Designing a minibinder against V-type ATP synthase subunit C

The target is V-type ATP synthase subunit C from Thermoplasmata, in a sequence that may be only one domain of the protein. The site poses a mixed chemical problem. It offers greasy ground in several places, but charged residues of both signs run all through it, so a binder has to bury nonpolar side chains while matching each charge it meets. Structures and binding outcomes here are all computed, predicted by scoring modelled interfaces, and none has been measured.

Target sequence: MFEILDYLMWFTAVTLLSIAVGFMSWKVAPYFKFAYPTAKVQAIGNPFVREKELQQLLESKSLDSFKNNLNSFKDYSVEGVTAAEIQRSLDQHFLRAVRMIQKDGPKKLRKFYDAYLEIVDGGMIKHVLKAKIMEEEIKEELPVILPESKEVIGIIKSTPLEELVSVLKERGFDEEVVEALKDGGKDVVALDVAMDKWFLGKLKSVKTPREVTKIKNEFVARLMDIRNIRNLLRAKQLGYRREDCEKLFIAEGQEVPRWMFKEMVTADGSGSLIDVLQGTFYFPFLKKELDRGGGEKSMQPFENALDKALLEVAGSLSIKNFPLFGPLLRFIIAKEFEIRNLKVIAKGIEENVGVGRIKPLLIMEE

The starting binder is a 73-residue helical minibinder.

Starting binder sequence: MRSLYEFLRSSDDDDSSPELRFYAYPLFYEGNAADALFEYARSSGVSPSKRDLLRKLFLWIGYIDLADAIADL

The predicted pose of the binder on its target:
Amino acid sequence: MFEILDYLMWFTAVTLLSIAVGFMSWKVAPYFKFAYPTAKVQAIGNPFVREKELQQLLESKSLDSFKNNLNSFKDYSVEGVTAAEIQRSLDQHFLRAVRMIQKDGPKKLRKFYDAYLEIVDGGMIKHVLKAKIMEEEIKEELPVILPESKEVIGIIKSTPLEELVSVLKERGFDEEVVEALKDGGKDVVALDVAMDKWFLGKLKSVKTPREVTKIKNEFVARLMDIRNIRNLLRAKQLGYRREDCEKLFIAEGQEVPRWMFKEMVTADGSGSLIDVLQGTFYFPFLKKELDRGGGEKSMQPFENALDKALLEVAGSLSIKNFPLFGPLLRFIIAKEFEIRNLKVIAKGIEENVGVGRIKPLLIMEE
Amino acid sequence: MRSLYEFLRSSDDDDSSPELRFYAYPLFYEGNAADALFEYARSSGVSPSKRDLLRKLFLWIGYIDLADAIADL
């Protein structure tokens, strides 16, 4: 009897100790996985060209001067003679930056970065689909980052409209997207919503290390909030009926649940819709543009406000999840907007339109 | 029939301008120039054929409200 009790006590003690050691090792491992890529991102510093350096870029008299200034200020190695060539070089720079973080970080996050880059190219894929539906030909090479996106665009351009639905379904396009293309895709906003649901759904479903899953889920939920608001503002501007607007809901986000979305649907005009968002992270950005007379001609000021809100979300996540995933995510988001700004500046210099026409189009952290 | 591609390349057209090529071009990068493009077209005046191309551009990038408004200029 005593020998059996001593055996059980020893077995219990060894088991508990092994569990405690395993638990402690499990808690420390994530910091090592993120240390190297986080240190690299911190060594690069702020992605945005600001103040004096931005003014020098804006006042560049040629694309050669623009390239020389940019390459001297930042970690860029931009090449090209025309604005289009420079913009492709900037896209390759962005892709290399994302691939660096992907390579140096946890392998479980690799699919997240791939899914995010698909969303980045998704805007151009939507434009090509809309042009195809409207029977407009796009002859020029379109700016996308991923080779897979370029292949998809090529298929859309070369496929007759009557065959497009079956070809895209065979290629693995989401069934809701394929359904939105039927009947000639008369509902352009429904196509946008179906595409957003598909890409954001893929991003949400990516499995991540346990220590960063909460931050990943919050980021995706914030993207869903932003897309829900953007799509609804556009649909109401187009005069959609309330029951049709309700169908545009992508998913519950961080601060915009279905009940709040339904309240926005019933609101009359942009002002009432934005007032429903009072207390949310997005309200101050949208209210500022509304007070400036935004929405009178188009939804563009509100879309710009939501882009600025996304930059602020990325900053918040960087603080909340330091030094793990948050800083990497903020770097990628900020770099994406910086690349957009540099592309606009390059085209503005090529066309010689002046700083007064270029500068208002830039989206920056406040 | 004039395509969007020919519109963007046409520097010798009476309605073609560096400003129009600039504003129309950035719309491929998330449409943040849509208001500026519309306002430029309104203030400087564009031919009926150019207005139809701009209407198609706005429909293509998803600004149907601007597409309807440009047709009324």
């Amino acid at each position: 009897m005593f020998e059996i009790l001593d055996y059980l006590m020893w077995f219990t003690a060894v088991t508990l100790l092994s569990i405690a050691v395993g638990f402690m090792s499990w808690k420390v491992a994530p910091y090592f996985k993120f240390a190297y890529p986080t240190a690299k991102v911190q060594a690069i510093g702020n992605p945005f060209v600001r103040e004096k350096e931005l003014q020098q870029l804006l006042e560049s008299k040629s694309l050669d001067s623009f390239k020389n200034n940019l390459n001297s200020f930042k970690d860029y190695s931009v090449e090209g003679v025309t604005a289009a060539e420079i913009q492709r070089s900037l896209d390759q720079h962005f892709l290399r930056a994302v691939r660096m973080i992907q390579k140096d970080g946890p392998k479980k996050l690799r699919k997240f970065y791939d899914a995010y880059l698909e969303i980045v190219d998704g805007g151009m894929i939507k434009h090509v689909l809309k042009a195809k539906i409207m029977e407009e030909e796009i002859k020029e090479e379109l700016p996308v980052i991923l080779p897979e996106s370029k292949e998809v665009i090529g298929i859309i351009k070369s496929t007759p409209l009557e065959e497009l639905v079956s070809v895209l379904k065979e290629r693995g396009f989401d069934e809701e997207v394929v359904e939105a293309l039927k009947d000639g895709g008369k509902d352009v906003v429904a196509l946008d919503v179906a595409m957003d649901k598909w890409f954001l759904g893929k991003l949400k479903s990516v499995k991540t290390p346990r220590e960063v899953t909460k931050i990943k889920n919050e980021f995706v939920a914030r993207l869903m909030d932003i897309r829900n608001i953007r799509n609804l503002l556009r649909a109401k501007q187009l005069g959609y009926r309330r029951e049709d607007c309700e169908k545009l809901f992508i998913a519950e986000g961080q601060e915009v649940p279905r009940w709040m979305f339904k309240e926005m649907v019933t609101a009359d005009g942009s002002g009432s819709l934005i007032d429903v968002l009072q207390g949310t992270f997005y309200f101050p950005f949208l209210k500022k543009e509304l007070d400036r007379g935004g929405g009178e001609k188009s939804m563009q000021p509100f879309e710009n406000a939501l882009d600025k809100a996304l930059l602020e979300v990325a900053g918040s996540l960087s603080i909340k999840n330091f030094p793990l995933f948050g800083p990497l995510l903020r770097f990628i988001i900020a770099k994406e907007f910086e690349i957009r700004n540099l592309k606009v500046i390059a085209k503005g210099i090529e066309e010689n339109v002046g700083v007064g026409r270029i500068k208002p189009l830039l989206i920056m952290e406040e | 029939m004039r395509s969007l591609y020919e519109f963007l390349r046409s520097s010798d057209d009476d309605d073609s301008s560096p400003e129009l090529r600039f504003y129309a071009y950035p719309l491929f990068y998330e449409g943040n120039a849509a208001d500026a493009l519309f306002e430029y077209a309104r203030s400087s005046g564009v031919s009926p054929s150019k207005r139809d191309l701009l209407r198609k551009l706005f429909l293509w990038i998803g600004y149907i409200d601007l597409a309807d408004a440009i047709a009324d200029l």

On the target, M124, H127, A131, M134 and I138 form one largely nonpolar area, with E136 and E140 close by. V344, L361 and I358 form another, bordered by K343, K347, E351 and R357. A third, more polar stretch runs through K297, S298, Q300 and E303. In the starting model, binder helix 2 covers the second area with F22 at its center, helix 4 lies on the first, and helices 3 and 5, with the loops beside them, reach the third. Each variant below is built on the incumbent, the best design so far.

The first variant carries R9Y in helix 1 and W60L in helix 4. In terms of binding, the pair is predicted to be an improvement over the incumbent, and both edits are carried forward. R9 has no steady partner on the target, whereas Y9 lies against target E140. W60 rests on target H127, K130, A131 and I138 and hydrogen-bonds to the backbone of H127; L60 gives up that bond but keeps H127, K130 and A131 and adds M134. A compact nonpolar side chain probably suits this greasy area, though the two edits arrive together and neither can take the credit alone.

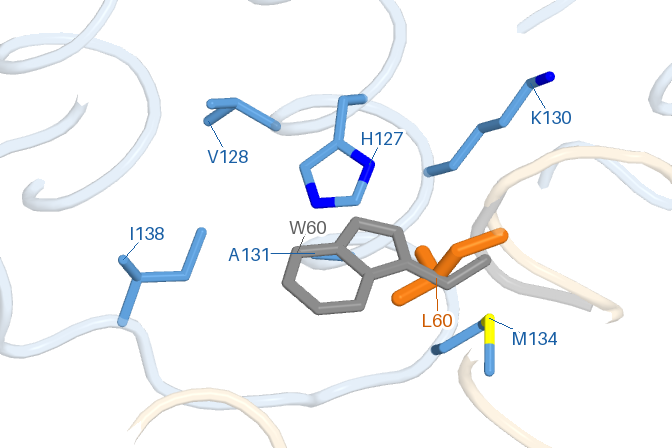
W60L on the binder, old side chain gray and new one orange, with target residues H127, K130, A131, M134 and I138 in blue. In every panel, a dashed line is a polar contact in that particular model; the description keeps to bonds found in a majority of the models.

Next come L4K in helix 1 and P18H in helix 2. With L4K and P18H, binding is predicted to weaken greatly, and the incumbent stays. L4 makes only slight contact with target E136, and P18 sits against target E351. The model does not place this variant reliably, so its new contacts cannot be read, and the old ones do not explain so large a loss.

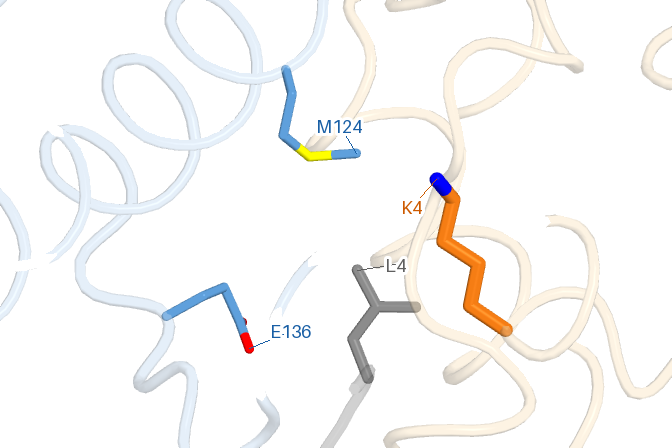
L4K on the binder, laid onto the earlier design's pose, near target residues M124 and E136.

The next variant combines G31A, in the loop after helix 2, with K56E in helix 4. The binder bearing both is predicted to engage the target far less tightly than the incumbent does, and neither edit is kept. K56 lies along target M134 and E136 and forms a salt bridge with E136. E56 still touches M134 but now sets a negative charge near another negative charge, a likely source of the loss. G31A only trades a faint contact with target Q300 for a faint one with V344, but its share is not isolated.

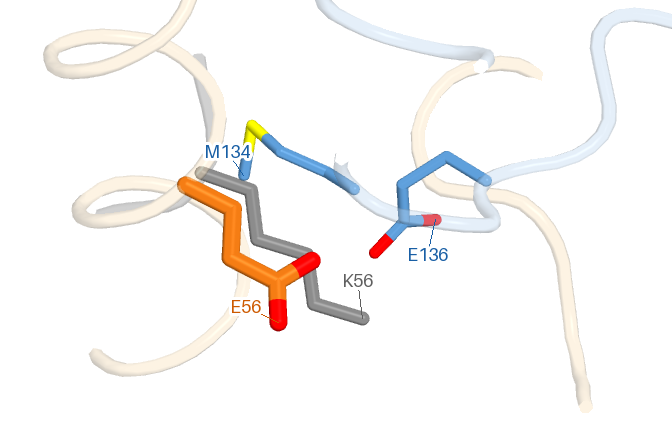
K56E on the binder, beside target residues M134 and E136.

Another variant pairs E19D in helix 2 with D35K in helix 3. My guess, from the predictions, is that E19D and D35K together weaken binding severely; the incumbent is unchanged. E19 rests on target R357. D35 hydrogen-bonds to target S298, and its own backbone bonds to Q300. No trustworthy placement comes out for the variant. One plausible factor is that K35 brings positive charge to a neighborhood that already holds target K297, but E19D may contribute too.

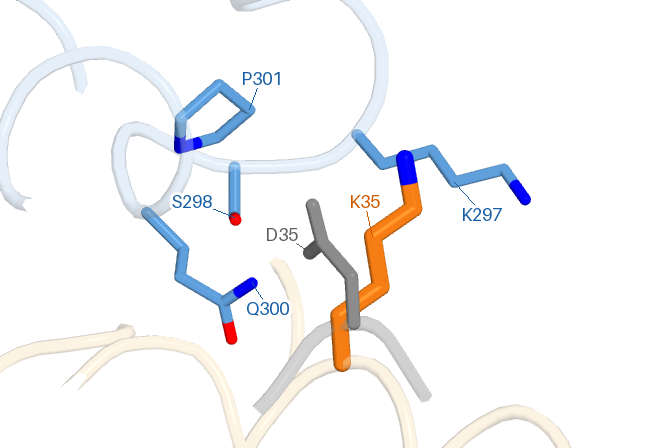
D35K on the binder, laid onto the earlier design's pose, near target residues K297, S298, Q300 and P301.

P18S, in helix 2, is tried alone. If this binder is edited by P18S, it is predicted to bind the target less strongly, so P18 stays. The contacts give no reason: S18 still touches target E351 and adds a hydrogen bond to it, while binder E19 gains a salt bridge with target R357. More listed contacts do not guarantee a better prediction.

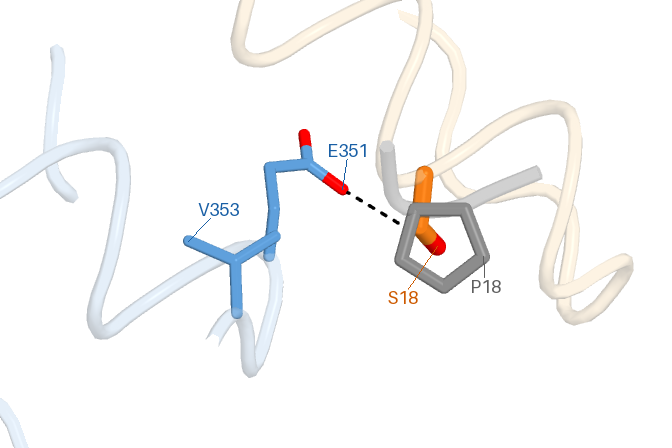
P18S on the binder, near target residues E351 and V353.

D13S, in a loop, comes with L60W, which restores the original tryptophan in helix 4. Scoring of the pair against the target places it below the incumbent, and L60 is retained. Position 13 has no steady contact before or after, so the predicted loss more likely belongs to position 60. W60 keeps target A131 and M134 and gains a bond from its backbone to K130, but loses its packing against H127 and K130. Binder K56 and L59 also come away from M134. The bulkier ring seems to fit less well among its neighbors.

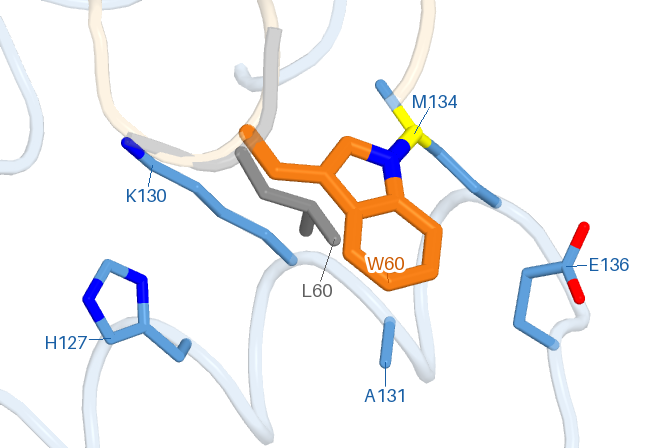
L60W on the binder, among target residues H127, K130, A131, M134 and E136.

K56Y returns to helix 4. In terms of binding, K56Y is predicted to be a step backward from the incumbent, so the lysine stays. Y56 still lies against target M134 and E136, but the salt bridge with E136 is gone. An uncharged ring probably cannot replace a positive charge beside this glutamate.

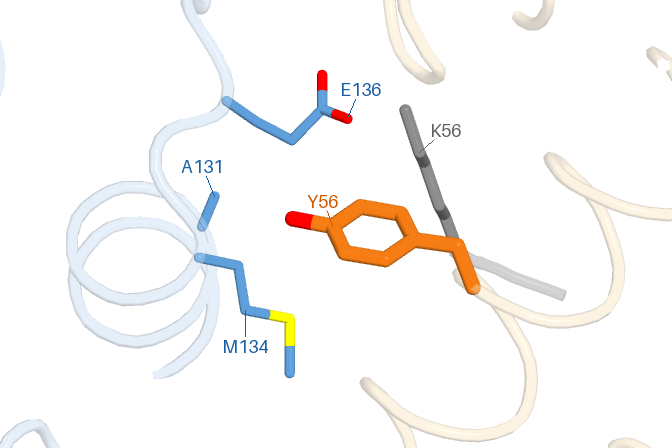
K56Y on the binder, beside target residues A131, M134 and E136.

Y63H changes the loop between helices 4 and 5. With Y63H, binding is predicted to weaken, and Y63 remains. The tyrosine spreads over target S298, M299, Q300 and E303 and hydrogen-bonds to E303. H63 keeps only Q300, which it both touches and hydrogen-bonds. The backbone bonds from binder A33 and D35 to Q300 also disappear, while binder Y5 gains contact with target L142. The smaller ring likely covers too little of this surface.

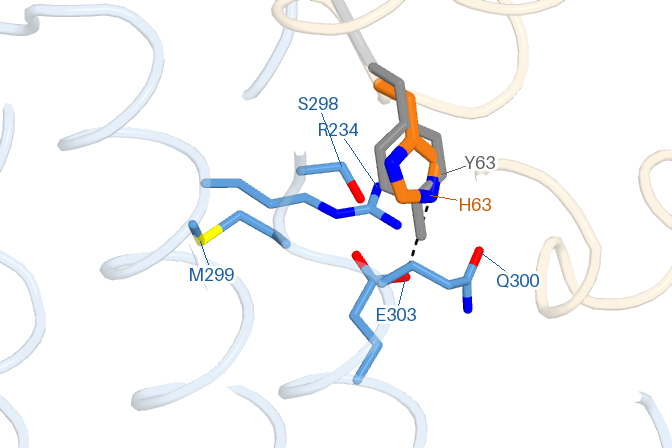
Y63H on the binder, near target residues R234, S298, M299, Q300 and E303.

E6R in helix 1 is paired with F28L in helix 2. The binder bearing both is predicted to engage the target about as tightly as the incumbent does, and neither edit is adopted. E6 has only passing contact with target K139 and E140; R6 gains a hydrogen bond from its backbone to E140. F28 sits on target H127, while L28 rests on M124 instead. Both side chains at 28 are nonpolar, which may be enough here, although one edit could be masking the other.

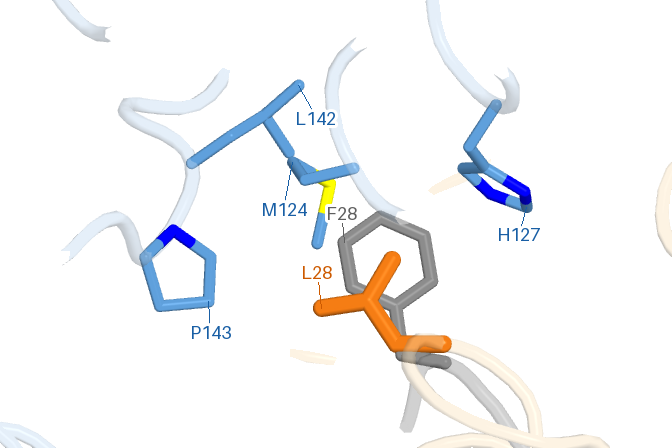
F28L on the binder, near target residues M124, H127, L142 and P143.

F22W falls at the center of helix 2. My guess, from the predictions, is that F22W weakens binding drastically; the phenylalanine stays. F22 is enclosed by target V344, K347, G348, E351, V353, R357, I358 and L361. With tryptophan the model no longer settles on a dependable arrangement. The larger side chain may simply be too big for so closely surrounded a position.

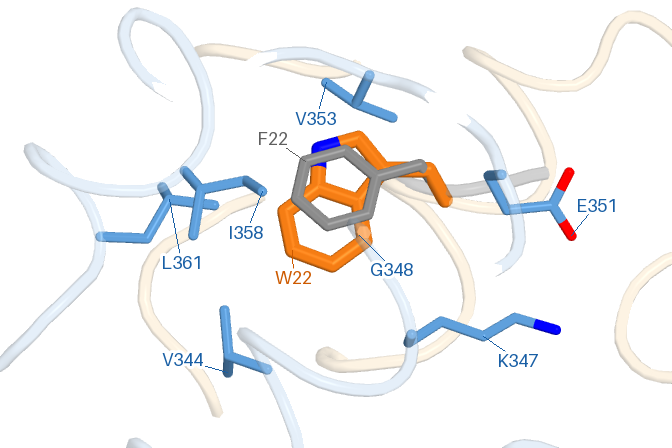
F22W on the binder, surrounded by target residues V344, K347, G348, E351, V353, I358 and L361.

Y5N in helix 1 is combined with R21E in helix 2. If this binder is edited by Y5N and R21E, it is predicted to bind the target far less strongly, and both original residues are kept. Y5 lies over target H127, A131 and I138 and hydrogen-bonds to H127; R21 forms a salt bridge with target E351. The variant's pose is too uncertain to interpret. Asparagine lacks the aromatic ring and E21 would face E351 with like charge, so either edit could be costly, and their shares cannot be separated.

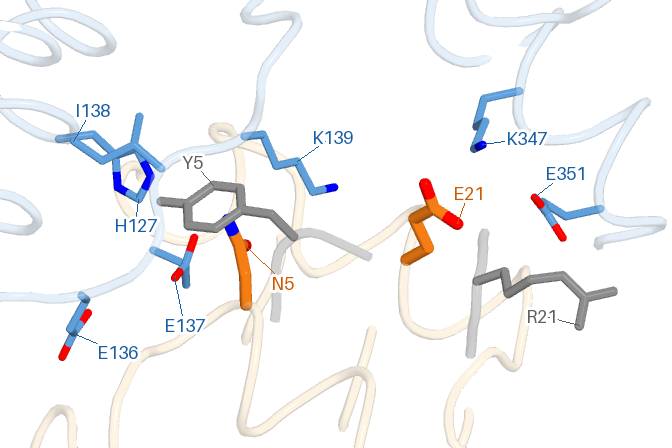
Y5N and R21E on the binder, with target residues H127, I138, K139, K347 and E351 among those drawn.

L66N sits in helix 5. Scoring of L66N against the target places it below the incumbent, and L66 stays. The leucine rests on target S298, a contact that nearly vanishes with N66. Elsewhere binder S3 gains a hydrogen bond to the backbone of target E137 and the backbone of binder F28 gains one to H127, while binder R42 comes near the like-charged K297. Losing nonpolar bulk at 66 is a likely part of the cost.

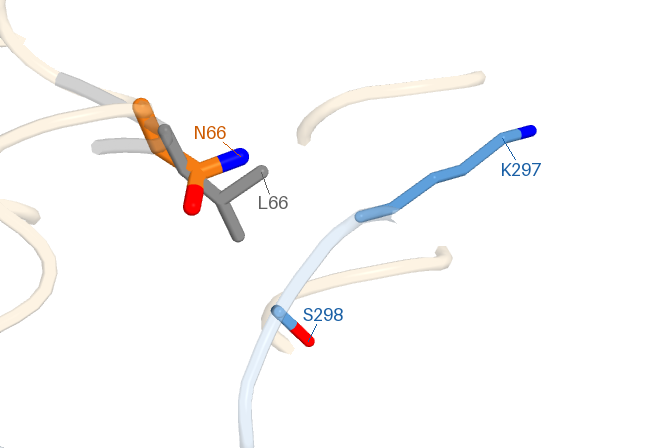
L66N on the binder, near target residues K297 and S298.

P26V changes helix 2. In terms of binding, P26V is predicted to be an improvement over the incumbent, and V26 is carried forward. P26 only grazes target V344, whereas V26 lies firmly against V344 and L361. Binder E6 also gains a salt bridge with target K139, E19 reaches V353, and the backbone of F28 bonds to H127. In exchange, D35 loses packing on Q300, L59 on M134 and L60 on K130. Better nonpolar contact at 26 probably helps.

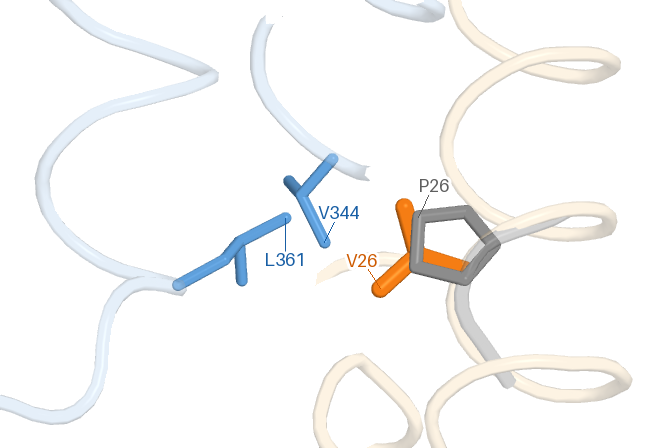
P26V on the binder, facing target residues V344 and L361.

P18S reappears, now with K56R in helix 4. With P18S and K56R, binding is predicted to hold about steady, so neither edit is taken up. S18 hydrogen-bonds to target E351, including its backbone. R56 keeps the salt bridge with target E136 but leaves M134, which binder L59 now touches. Binder E19 gains a salt bridge with R357, while E6 loses its own with K139. Arginine preserves the charge that E136 seems to favor, though the pairing hides what each edit does.

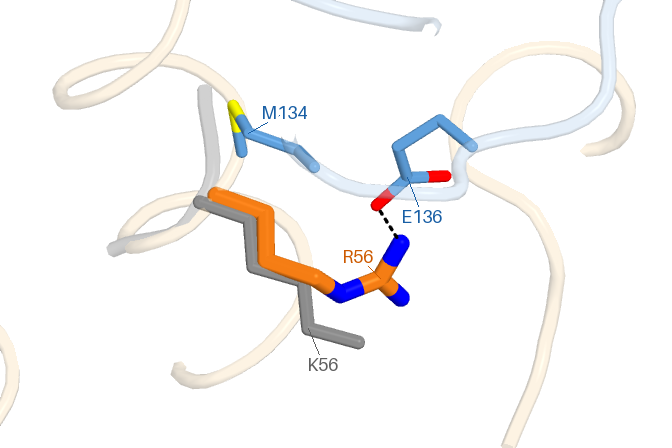
K56R on the binder, beside target residues M134 and E136.

N32T lies in the loop before helix 3. The binder bearing N32T is predicted to engage the target about as tightly as the incumbent does, and N32 stays. N32 hydrogen-bonds to the backbone of target L361; T32 loses that bond and keeps only faint contacts with Q300, N304, R340 and L361. Binder Y63 gains a hydrogen bond to Q300, yet the salt bridges from E6 to K139 and E30 to K343 are lost. Apparently the bond to L361 is not essential.

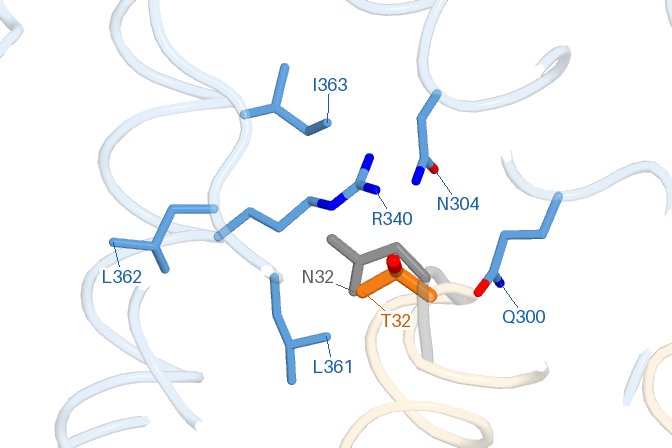
N32T on the binder, near target residues Q300, N304, R340 and L361.

F22G in helix 2 is joined by N32S in the loop. My guess, from the predictions, is that F22G and N32S weaken binding very strongly; neither is kept. S32 retains the hydrogen bond to the backbone of target L361 and adds one from its own backbone to Q300. G22, by contrast, has only traces of contact with K347 and E351 where the phenylalanine met eight residues. The missing side chain at 22 is the likelier cause, though the pair does not prove it.

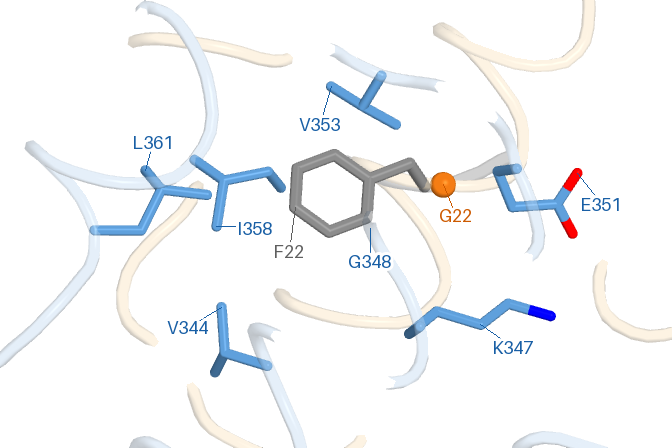
F22G on the binder, among target residues V344, K347, G348, E351, V353, I358 and L361.

E30Q in helix 2 comes with D35W in helix 3. If this binder is edited by E30Q and D35W, it is predicted to bind the target less strongly, and both acids stay. E30 forms a salt bridge with target K343, which the neutral Q30 cannot, though Q30 does hydrogen-bond to the backbone of R340. D35 touches K297 and bonds to S298 and, through its backbone, to Q300; W35 instead lies against Q237 and S298. Lost negative charge near two lysines may matter, but the edits are not separated.

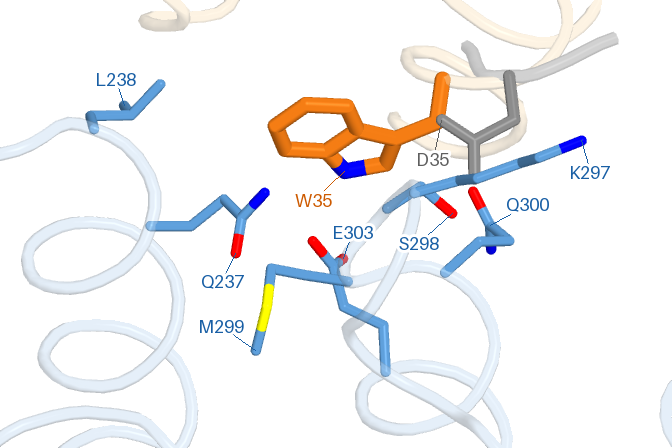
D35W on the binder, near target residues Q237, K297, S298, Q300 and E303.

The best design is therefore the incumbent carrying R9Y, W60L and P26V, predicted to bind far better than the starting binder.

Final binder sequence: MRSLYEFLYSSDDDDSSPELRFYAYVLFYEGNAADALFEYARSSGVSPSKRDLLRKLFLLIGYIDLADAIADL

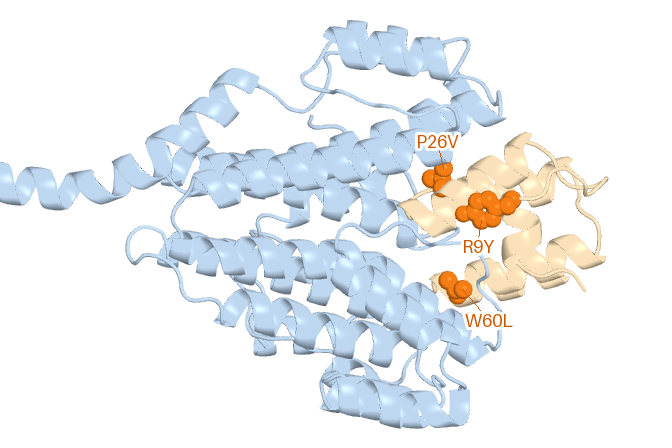
The whole final complex, target pale blue and binder pale orange, with the side chains that differ from the start, Y9, V26 and L60, as orange spheres.

What this target wants from a binder, as far as the predictions favor anything, is well-fitted nonpolar contact framed by matched charge. Position 22 carries the center and favors phenylalanine: tryptophan fares far worse, as does glycine in a paired variant. Positions 26 and 60 favor compact nonpolar side chains, valine over proline and leucine over tryptophan, and 66 favors leucine over asparagine. Position 63 favors the broad, hydrogen-bonding tyrosine over histidine. Position 28 seems to accept either phenylalanine or leucine.

Facing target E136, position 56 favors a positive charge; lysine is the safest choice, arginine looks tolerable, and tyrosine and glutamate do worse. R21 opposite E351, and D35 near K297 and S298, are best left alone, though their replacements were tested only in pairs. Position 18 favors proline over serine for reasons the contacts do not show, and 32 tolerates threonine. The main things to avoid are like charges facing each other, oversized or missing side chains at 22, and polar replacements where the binder rests on nonpolar bulk.